Mutations in a minibinder directed at an ascorbate-specific EIIA protein

A loop tyrosine, next to a glycine and a proline, is the most distinctive residue of this site on the ascorbate-specific PTS system EIIA component from Solobacterium. The binder is a helical miniprotein of 79 residues. All structures and binding effects described here are computed predictions, with no experimental measurement behind them.

Target sequence: MEELIQKKNIEVNIDVDNWEDAIKSVGNLLMNSKQIEDGYVNSMINSVKELGPYIVLSQGFALAHAAPNTETVHKPSLAIVTLKKPVKFGSPNDPVKVLMCLACMDKATHLDLLSKAAKKLMQENFVENAAKCKTVDELYHVIND

Starting binder sequence: MSEFLKKFVDKALEKLDEKGKDVITFEEAKEVFIKVVKENNNPEFGSLSKRKQEIYIATGYSGFVEDVAEELKKRRANQ

Backbone model:
């Protein structure tokens, strides 16, 4: 089976108070694994401020991303966190309890990763199953199996 | 620029012109995007359940929103 998200890019029950800090938390997984620079995290936050809460894709789920960028993104990558306290982005699908992050260097890969994430989101009860995970290993199984 | 993106931008500009506006809101842009998706009669989209169609729309809009914002700025600057 193909691994969608590496275990090092998965975390559960992150304790944050707002959507900016939620995006920073999921982005930090990719920075700690040296897949992105902090400039990409800033780009993701600024995109939401400028364009609205377009990243909230369904009830309780958001997929943070910004335009493909070769200076701040070093590898195509995905990360996922669950939030101890759901956060509001200003979307009809608020509050968000599962937050994925997507980073890539070109448009074709960007759309491909979006499509793969959407495919997981279309699975019945995905958001509920992810949000109830208590360990990284449980969430790893939910996202990658 | 893809044919889908061109249709989206064209329809967004038509909506702004009709309302005498320079800036499209998030809600307006999403409404235009939905119309373009339905007009294309994509067989893959039509076969999805309503829930999956909503996810398809949200994901597609999310994937194009930055390109659309950039293209709208370019076309408004040329008017």
């Amino acid at each position: 089976m193909e691994e969608l998200i590496q275990k090092k890019n998965i975390e559960v029950n992150i304790d944050v108070d707002n959507w900016e800090d939620a995006i920073k938390s999921v982005g930090n997984l990719l920075m700690n694994s040296k897949q992105i620079e902090d400039g990409y995290v800033n780009s993701m936050i600024n995109s939401v401020k400028e364009l609205g809460p377009y990243i909230v894709l369904s009830q309780g789920f958001a997929l943070a991303h910004a335009a493909p960028n070769t200076e701040t993104v070093h590898k195509p990558s995905l990360a996922i966190v669950t939030l101890k306290k759901p956060v509001k982005f200003g979307s009809p699908n608020d509050p968000v309890k599962v937050l994925m992050c997507l980073a890539c260097m070109d448009k074709a890969t960007h759309l491909d990763l979006l499509s793969k994430a959407a495919k997981k989101l279309m699975q019945e009860n995905f958001v509920e199953n992810a949000a109830k995970c208590k360990t990284v290993d449980e969430l790893y199984h939910v996202i990658n199996d | 620029m893809s044919e889908f993106l061109k249709k989206f931008v064209d329809k967004a500009l038509e909506k702004l012109d009709e309302k005498g506006k320079d800036v499209i809101t998030f809600e307006e842009a999403k409404e235009v995007f939905i119309k373009v998706v339905k007009e294309n009669n994509n067989p893959e989209f039509g076969s999805l359940s309503k829930r999956k169609q909503e996810i398809y729309i949200a994901t597609g809009y999310s994937g194009f929103v930055e390109d659309v914002a950039e293209e709208l700025k370019k076309r408004r600057a040329n008017q």

That tyrosine is the target's Tyr54. The binder meets its loop with helix 2 and lays helix 4 across the site, from target Leu51 to Met122. Mutations always refer to the binder, and each variant is compared with the baseline, the best design up to that point.

F26V alters a helix 2 phenylalanine that rests on target Pro53 and Tyr54. The variant ranks much higher and becomes the baseline. Valine keeps both partners and adds target Gly52, while binder Glu27 settles against target Pro92, although binder Glu66 loses its hydrogen bond to Tyr54. The compact side chain probably lets helix 2 sit closer to the loops.

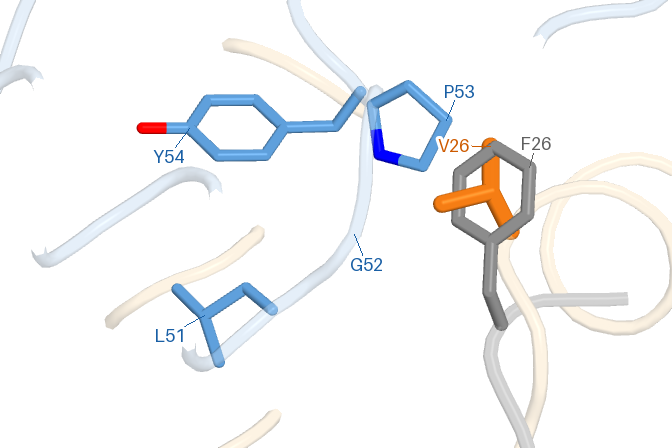
F26V beside target Leu51, Gly52, Pro53 and Tyr54, with the old side chain in gray, the new one in orange and target residues in blue. In every panel, a dashed line is a polar contact in that particular model; the description keeps to bonds found in a majority of the models.

F64Y adds a hydroxyl to a helix 4 ring that grazes target Lys107. The predicted effect is strongly negative. Tyrosine only brushes target Lys107 and Leu111. Binder Glu66 gains a hydrogen bond to target Ser47, but helix 2 loses contact with target Pro53, Tyr54 and Pro92, suggesting that the hydroxyl shifts the whole binder.

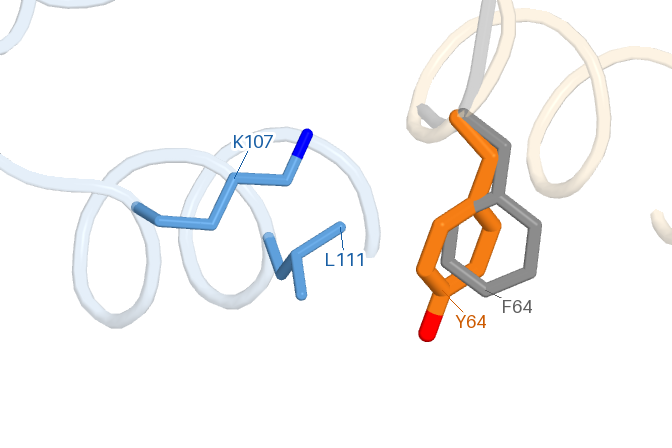
F64Y with target Lys107 and Leu111.

V26M, I55K, V65F and E66Y are combined next. Binder Val26 lies on the tyrosine loop, Ile55 on target Ser58, Leu121 and Met122, and Val65 on target Leu51 and Tyr54, while Glu66 hydrogen-bonds to the backbone of target Ala67. This variant ranks far lower, and no binding arrangement is reliably predicted. A charge against a hydrophobic patch and crowding around target Tyr54 are both plausible causes.

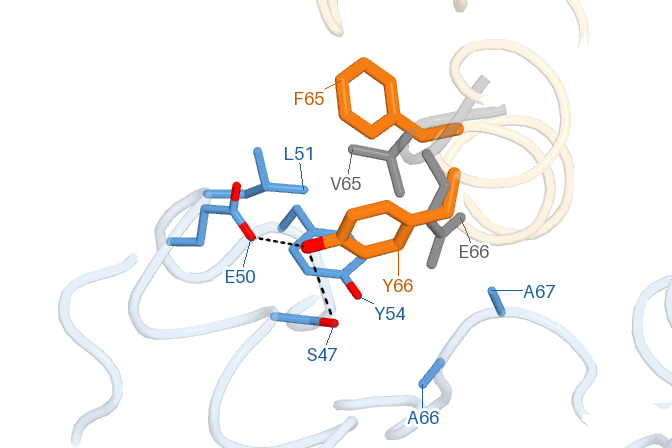
E66Y and V65F near target Ser47, Leu51, Tyr54 and Ala67.

S62A changes a serine that hydrogen-bonds to target His65 through both backbone and side chain. The ranking is essentially unchanged, and the baseline stays. Alanine retains the backbone bond, so the hydroxyl appears dispensable.

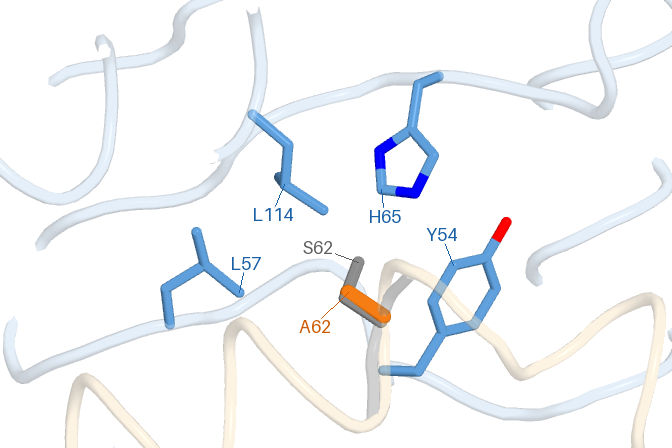
S62A among target Tyr54, Leu57, His65 and Leu114.

V26W, E27K, A58E and E66A replace residues touching the target's tyrosine loop, Pro92, Leu57 and Ala67, respectively. Together they are expected to reduce affinity sharply. Tryptophan reaches target Pro53 and Pro92 but leaves Gly52 and Tyr54. In the binder, Lys27 has no stable partner, Glu58 still meets target Leu57, and Ala66 merely skims target Leu51. A new salt bridge from binder Lys73 to target Glu50 does not compensate, perhaps because helix 2 is displaced.

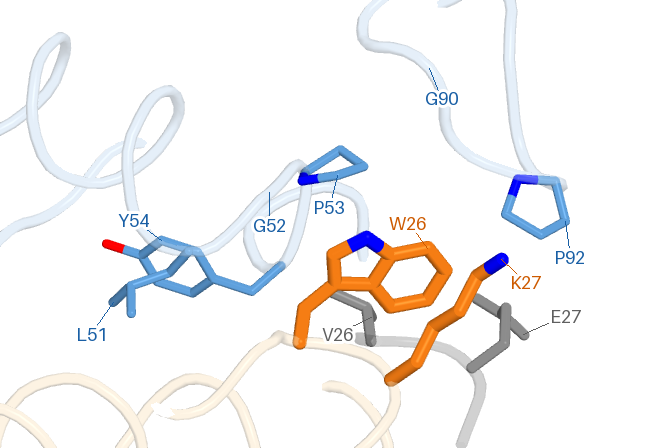
V26W and E27K near target Gly52, Pro53, Tyr54 and Pro92.

E27S shortens the glutamate lying against target Pro92. The result ranks far below the baseline. Serine makes no lasting contact, and binder Val26 also comes away from target Gly52, Pro53 and Tyr54. Since proline offers no charge to pair with, glutamate may instead supply a packing surface that steadies helix 2.

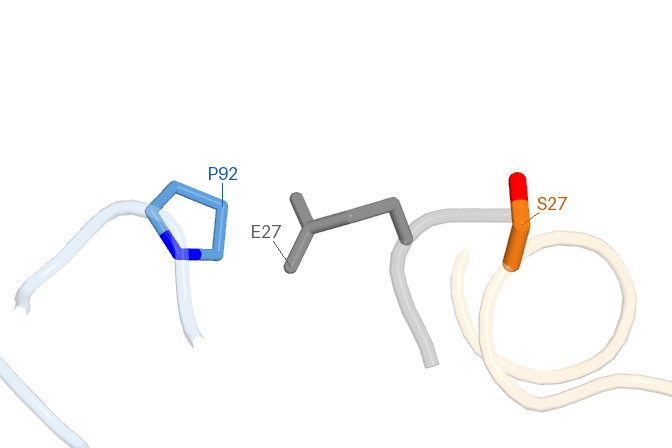
E27S with target Pro92.

Another variant joins E27D, I55F, G63R and V65A. Binder Glu27, Ile55 and Val65 pack as before, and Gly63 makes a backbone hydrogen bond to target Lys107. A large negative effect is predicted, and the binder's placement becomes uncertain. Arginine near that lysine could be repulsive, and alanine would cover less of target Tyr54, but the causes cannot be separated.

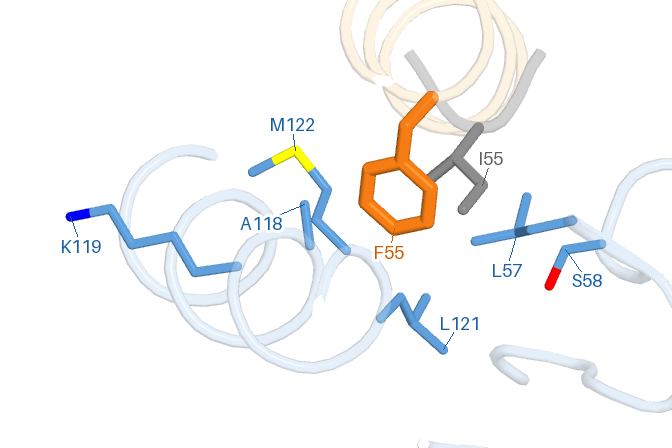
I55F near target Leu57, Ser58, Leu121 and Met122.

E27Q, K30R, Y56F and G63Q again change the residues meeting target Pro92 and Lys107, along with binder Lys30, which grazes target Val56 and Asn93, and Tyr56, which grazes target Met122. The combination ranks much lower. Binder Gln63 hydrogen-bonds to target His110 and touches Leu111, and the binder's N-terminal residues reach target Leu111 and Ser115. Binder Phe56 remains marginal, however, Gln27 and Arg30 lack steady partners, and Val26 leaves the tyrosine loop. The binder seems to tilt toward one side of the site at the expense of the other.

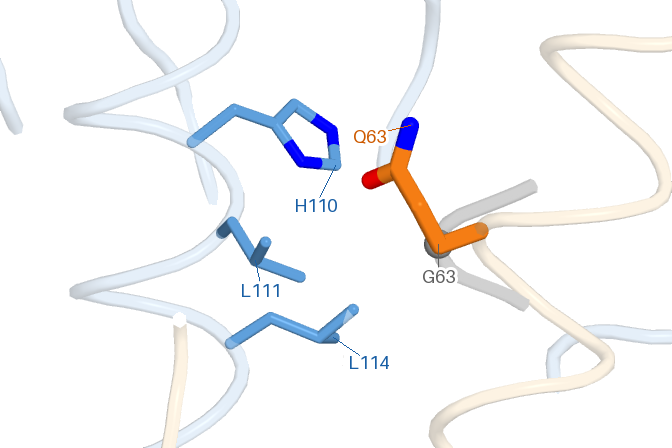
G63Q with target His110, Leu111 and Leu114.

L72I concerns a helix 4 leucine with no persistent target contact. The predicted effect is neutral, and the mutation is not retained. Isoleucine likewise stays clear of the target, consistent with a conservative exchange outside the interface.

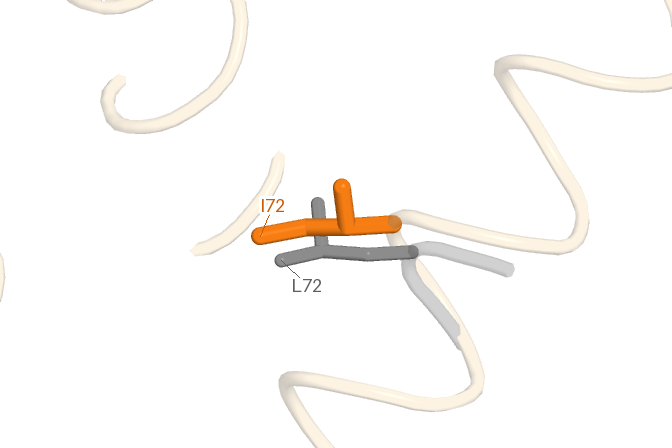
L72I, with no target residue near enough to be drawn.

Y56N, A58V, S62R and E66D alter helix 4 where it meets target Met122, Leu57, His65 and Ala67, respectively. Affinity is expected to fall substantially, and the complex has no dependable geometry. Arginine may be too bulky for the space beside target His65, although any of the mutations could contribute.

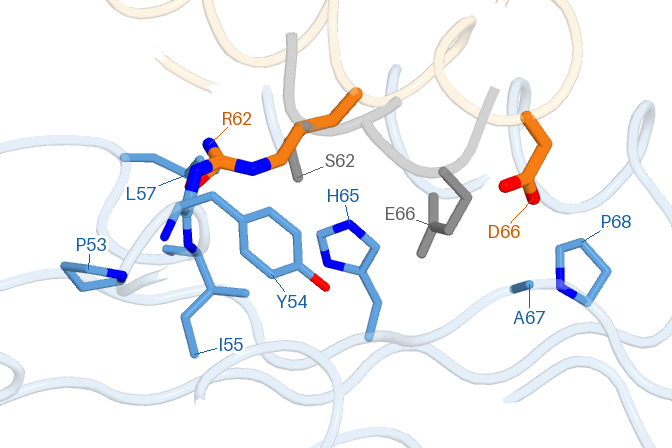
S62R and E66D near target Tyr54, Leu57, His65 and Ala67.

I34L, S62A, D67E and L72I are introduced together. Binder Ile34 and Leu72 lie off the interface, Ser62 bonds to target His65, and Asp67 forms a salt bridge with target Lys107. This variant ranks higher, and all four mutations enter the baseline. Binder Glu67 keeps the salt bridge, Ala62 lightly touches target Tyr54, Leu57, His65 and Leu114, and Leu34 and Ile72 remain away from the target. S62A and L72I were neutral alone, so the gain may come from the longer acid, internal repacking or the combination. The contacts do not settle which.

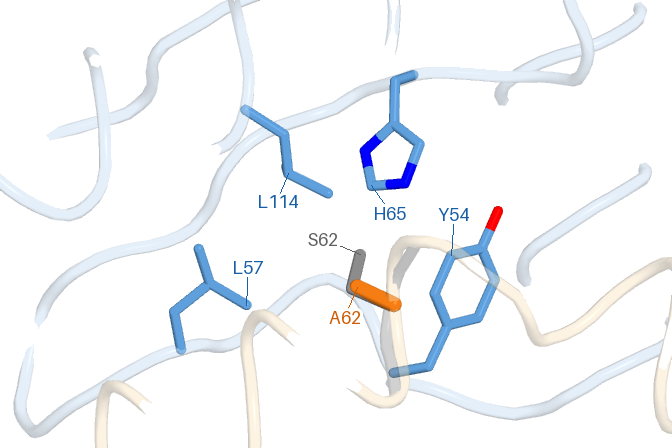
S62A with target Tyr54, Leu57, His65 and Leu114.

E66F replaces a glutamate that now only skims target Ser47, Leu51, Tyr54, Ala66 and Ala67. Expected affinity stays about the same, so glutamate is kept. The ring packs against all those residues and target His65, and binder Ala62 gains a backbone hydrogen bond to that histidine. More contact evidently need not improve the prediction.

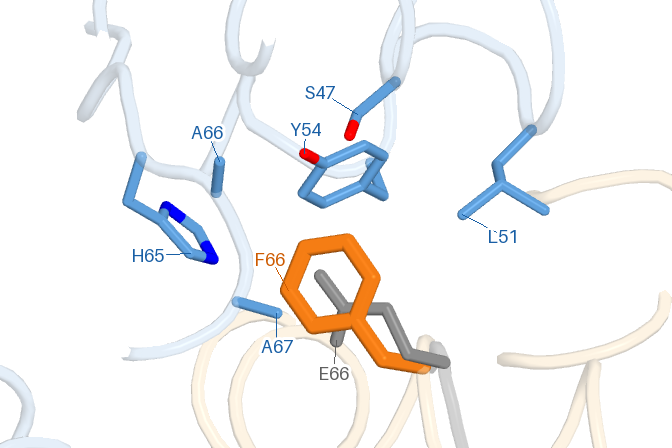
E66F among target Ser47, Leu51, Tyr54, His65, Ala66 and Ala67.

Y56L exchanges the tyrosine that brushes target Met122. It ranks level with the baseline and is not adopted. Leucine packs more fully on the methionine, but this position seems to contribute little with either side chain.

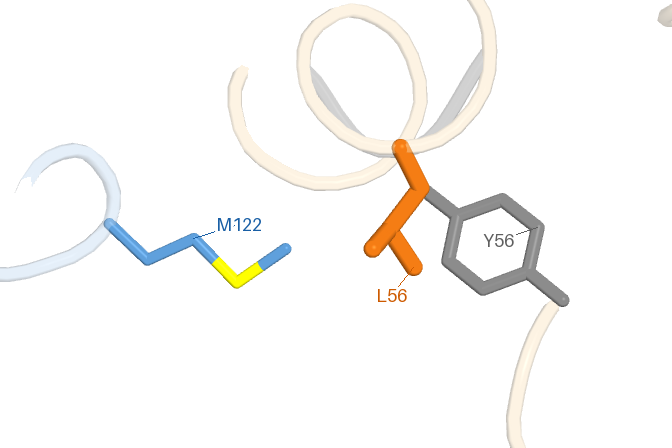
Y56L beside target Met122.

K52Q, I55F, V65I and E67F affect binder Lys52 and Ile55 at target Met122, Val65 at target Leu51 and Tyr54, and the salt bridge to target Lys107. The predicted effect is heavily negative, with no trustworthy placement of the binder. Phenylalanine cannot pair with the lysine's charge, and a ring at binder position 55 may overfill its space, though neither change is tested alone.

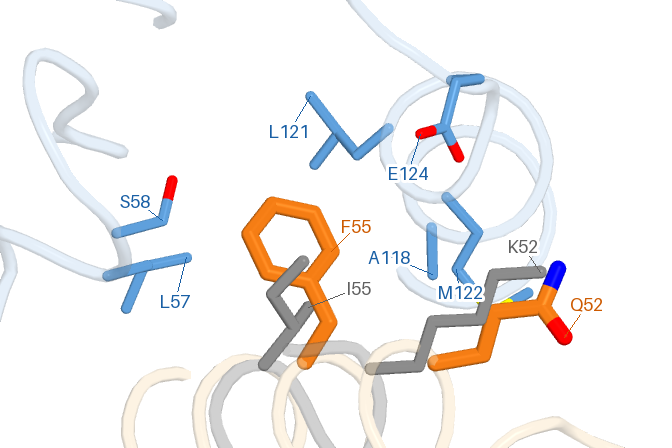
I55F and K52Q near target Ser58, Leu121, Met122 and Glu124.

R51Y, I55W, T59F and F64L also span helix 4. Binder Arg51 hydrogen-bonds to the backbone of target Leu121 and Met122 and pairs with Glu124, with binder Ile55 packed alongside. Binder Thr59 rests on target Leu114 and Ala118, and Phe64 now packs on target Lys107 and Leu111. The variant ranks far lower and yields no reliable complex. Losing arginine's polar network while crowding aromatic rings against the target helix is a likely explanation.

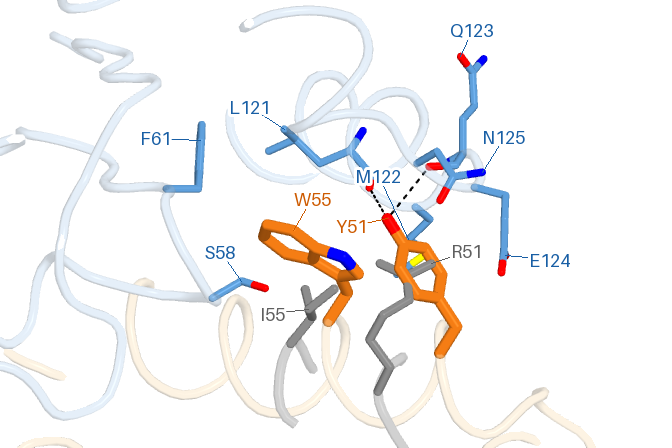
I55W and R51Y near target Ser58, Leu121, Met122 and Glu124.

V26H, E27D, I55V and A62I change residues facing the target's tyrosine loop, Pro92, Met122 and His65, respectively. A large reduction in affinity is expected. Histidine moves onto target Leu51 and Tyr54, aspartate misses Pro92, valine loses Ser58, and isoleucine packs on Tyr54, His65 and Leu114. Binder Lys52 gains a salt bridge to target Glu124 and Tyr56 packs on target Met122, but binder Tyr61 and Val65 leave target Tyr54, and Val65 also leaves Leu51. The larger residue at binder position 62 may prop helix 4 away from the loop.

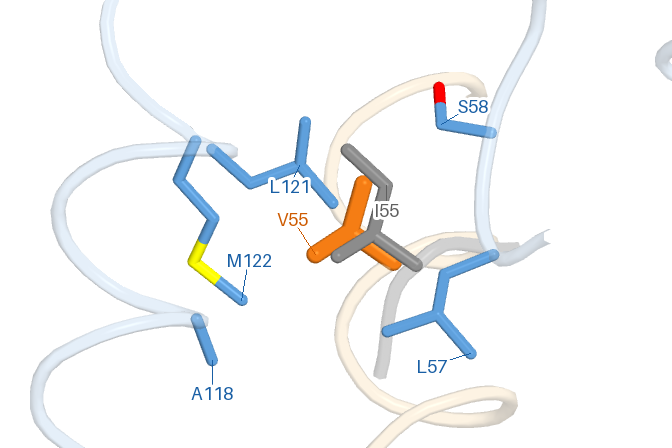
I55V with target Leu57, Ser58, Ala118, Leu121 and Met122.

The best design overall carries F26V, I34L, S62A, D67E and L72I. It ranks much higher than the starting binder, and its interface is predicted with confidence.

Final binder sequence: MSEFLKKFVDKALEKLDEKGKDVITVEEAKEVFLKVVKENNNPEFGSLSKRKQEIYIATGYAGFVEEVAEEIKKRRANQ

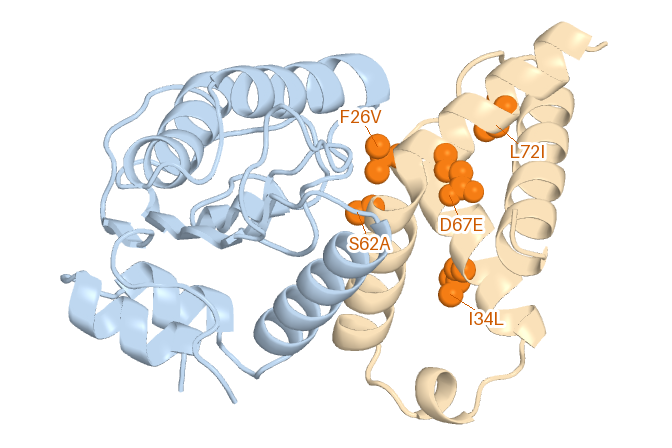
The final complex, with the target in pale blue, the binder in pale orange and side chains that differ from the start as orange spheres.

The predictions favor a binder that surrounds the target's tyrosine loop with a compact hydrophobic residue at position 26, supported by Tyr61 and Val65, and keeps Glu27 against target Pro92. Along helix 4, the favored design has Ile55, Ala58 and Thr59 on the target's hydrophobic surface, a small serine or alanine at 62, and phenylalanine at 64. Charged residues flank this patch, with binder Arg51 meeting target Glu124 and an acid at 67 meeting target Lys107. Binder positions 56, 66 and 72 tolerate the hydrophobic replacements tested singly, without benefit. The clearest things to avoid are phenylalanine at 26, serine at 27 and tyrosine at 64. Bulky replacements at 55, 59 and 62 also look unfavorable, but that evidence comes only from combined mutations, and new contacts elsewhere never make up for losing hold of the tyrosine loop.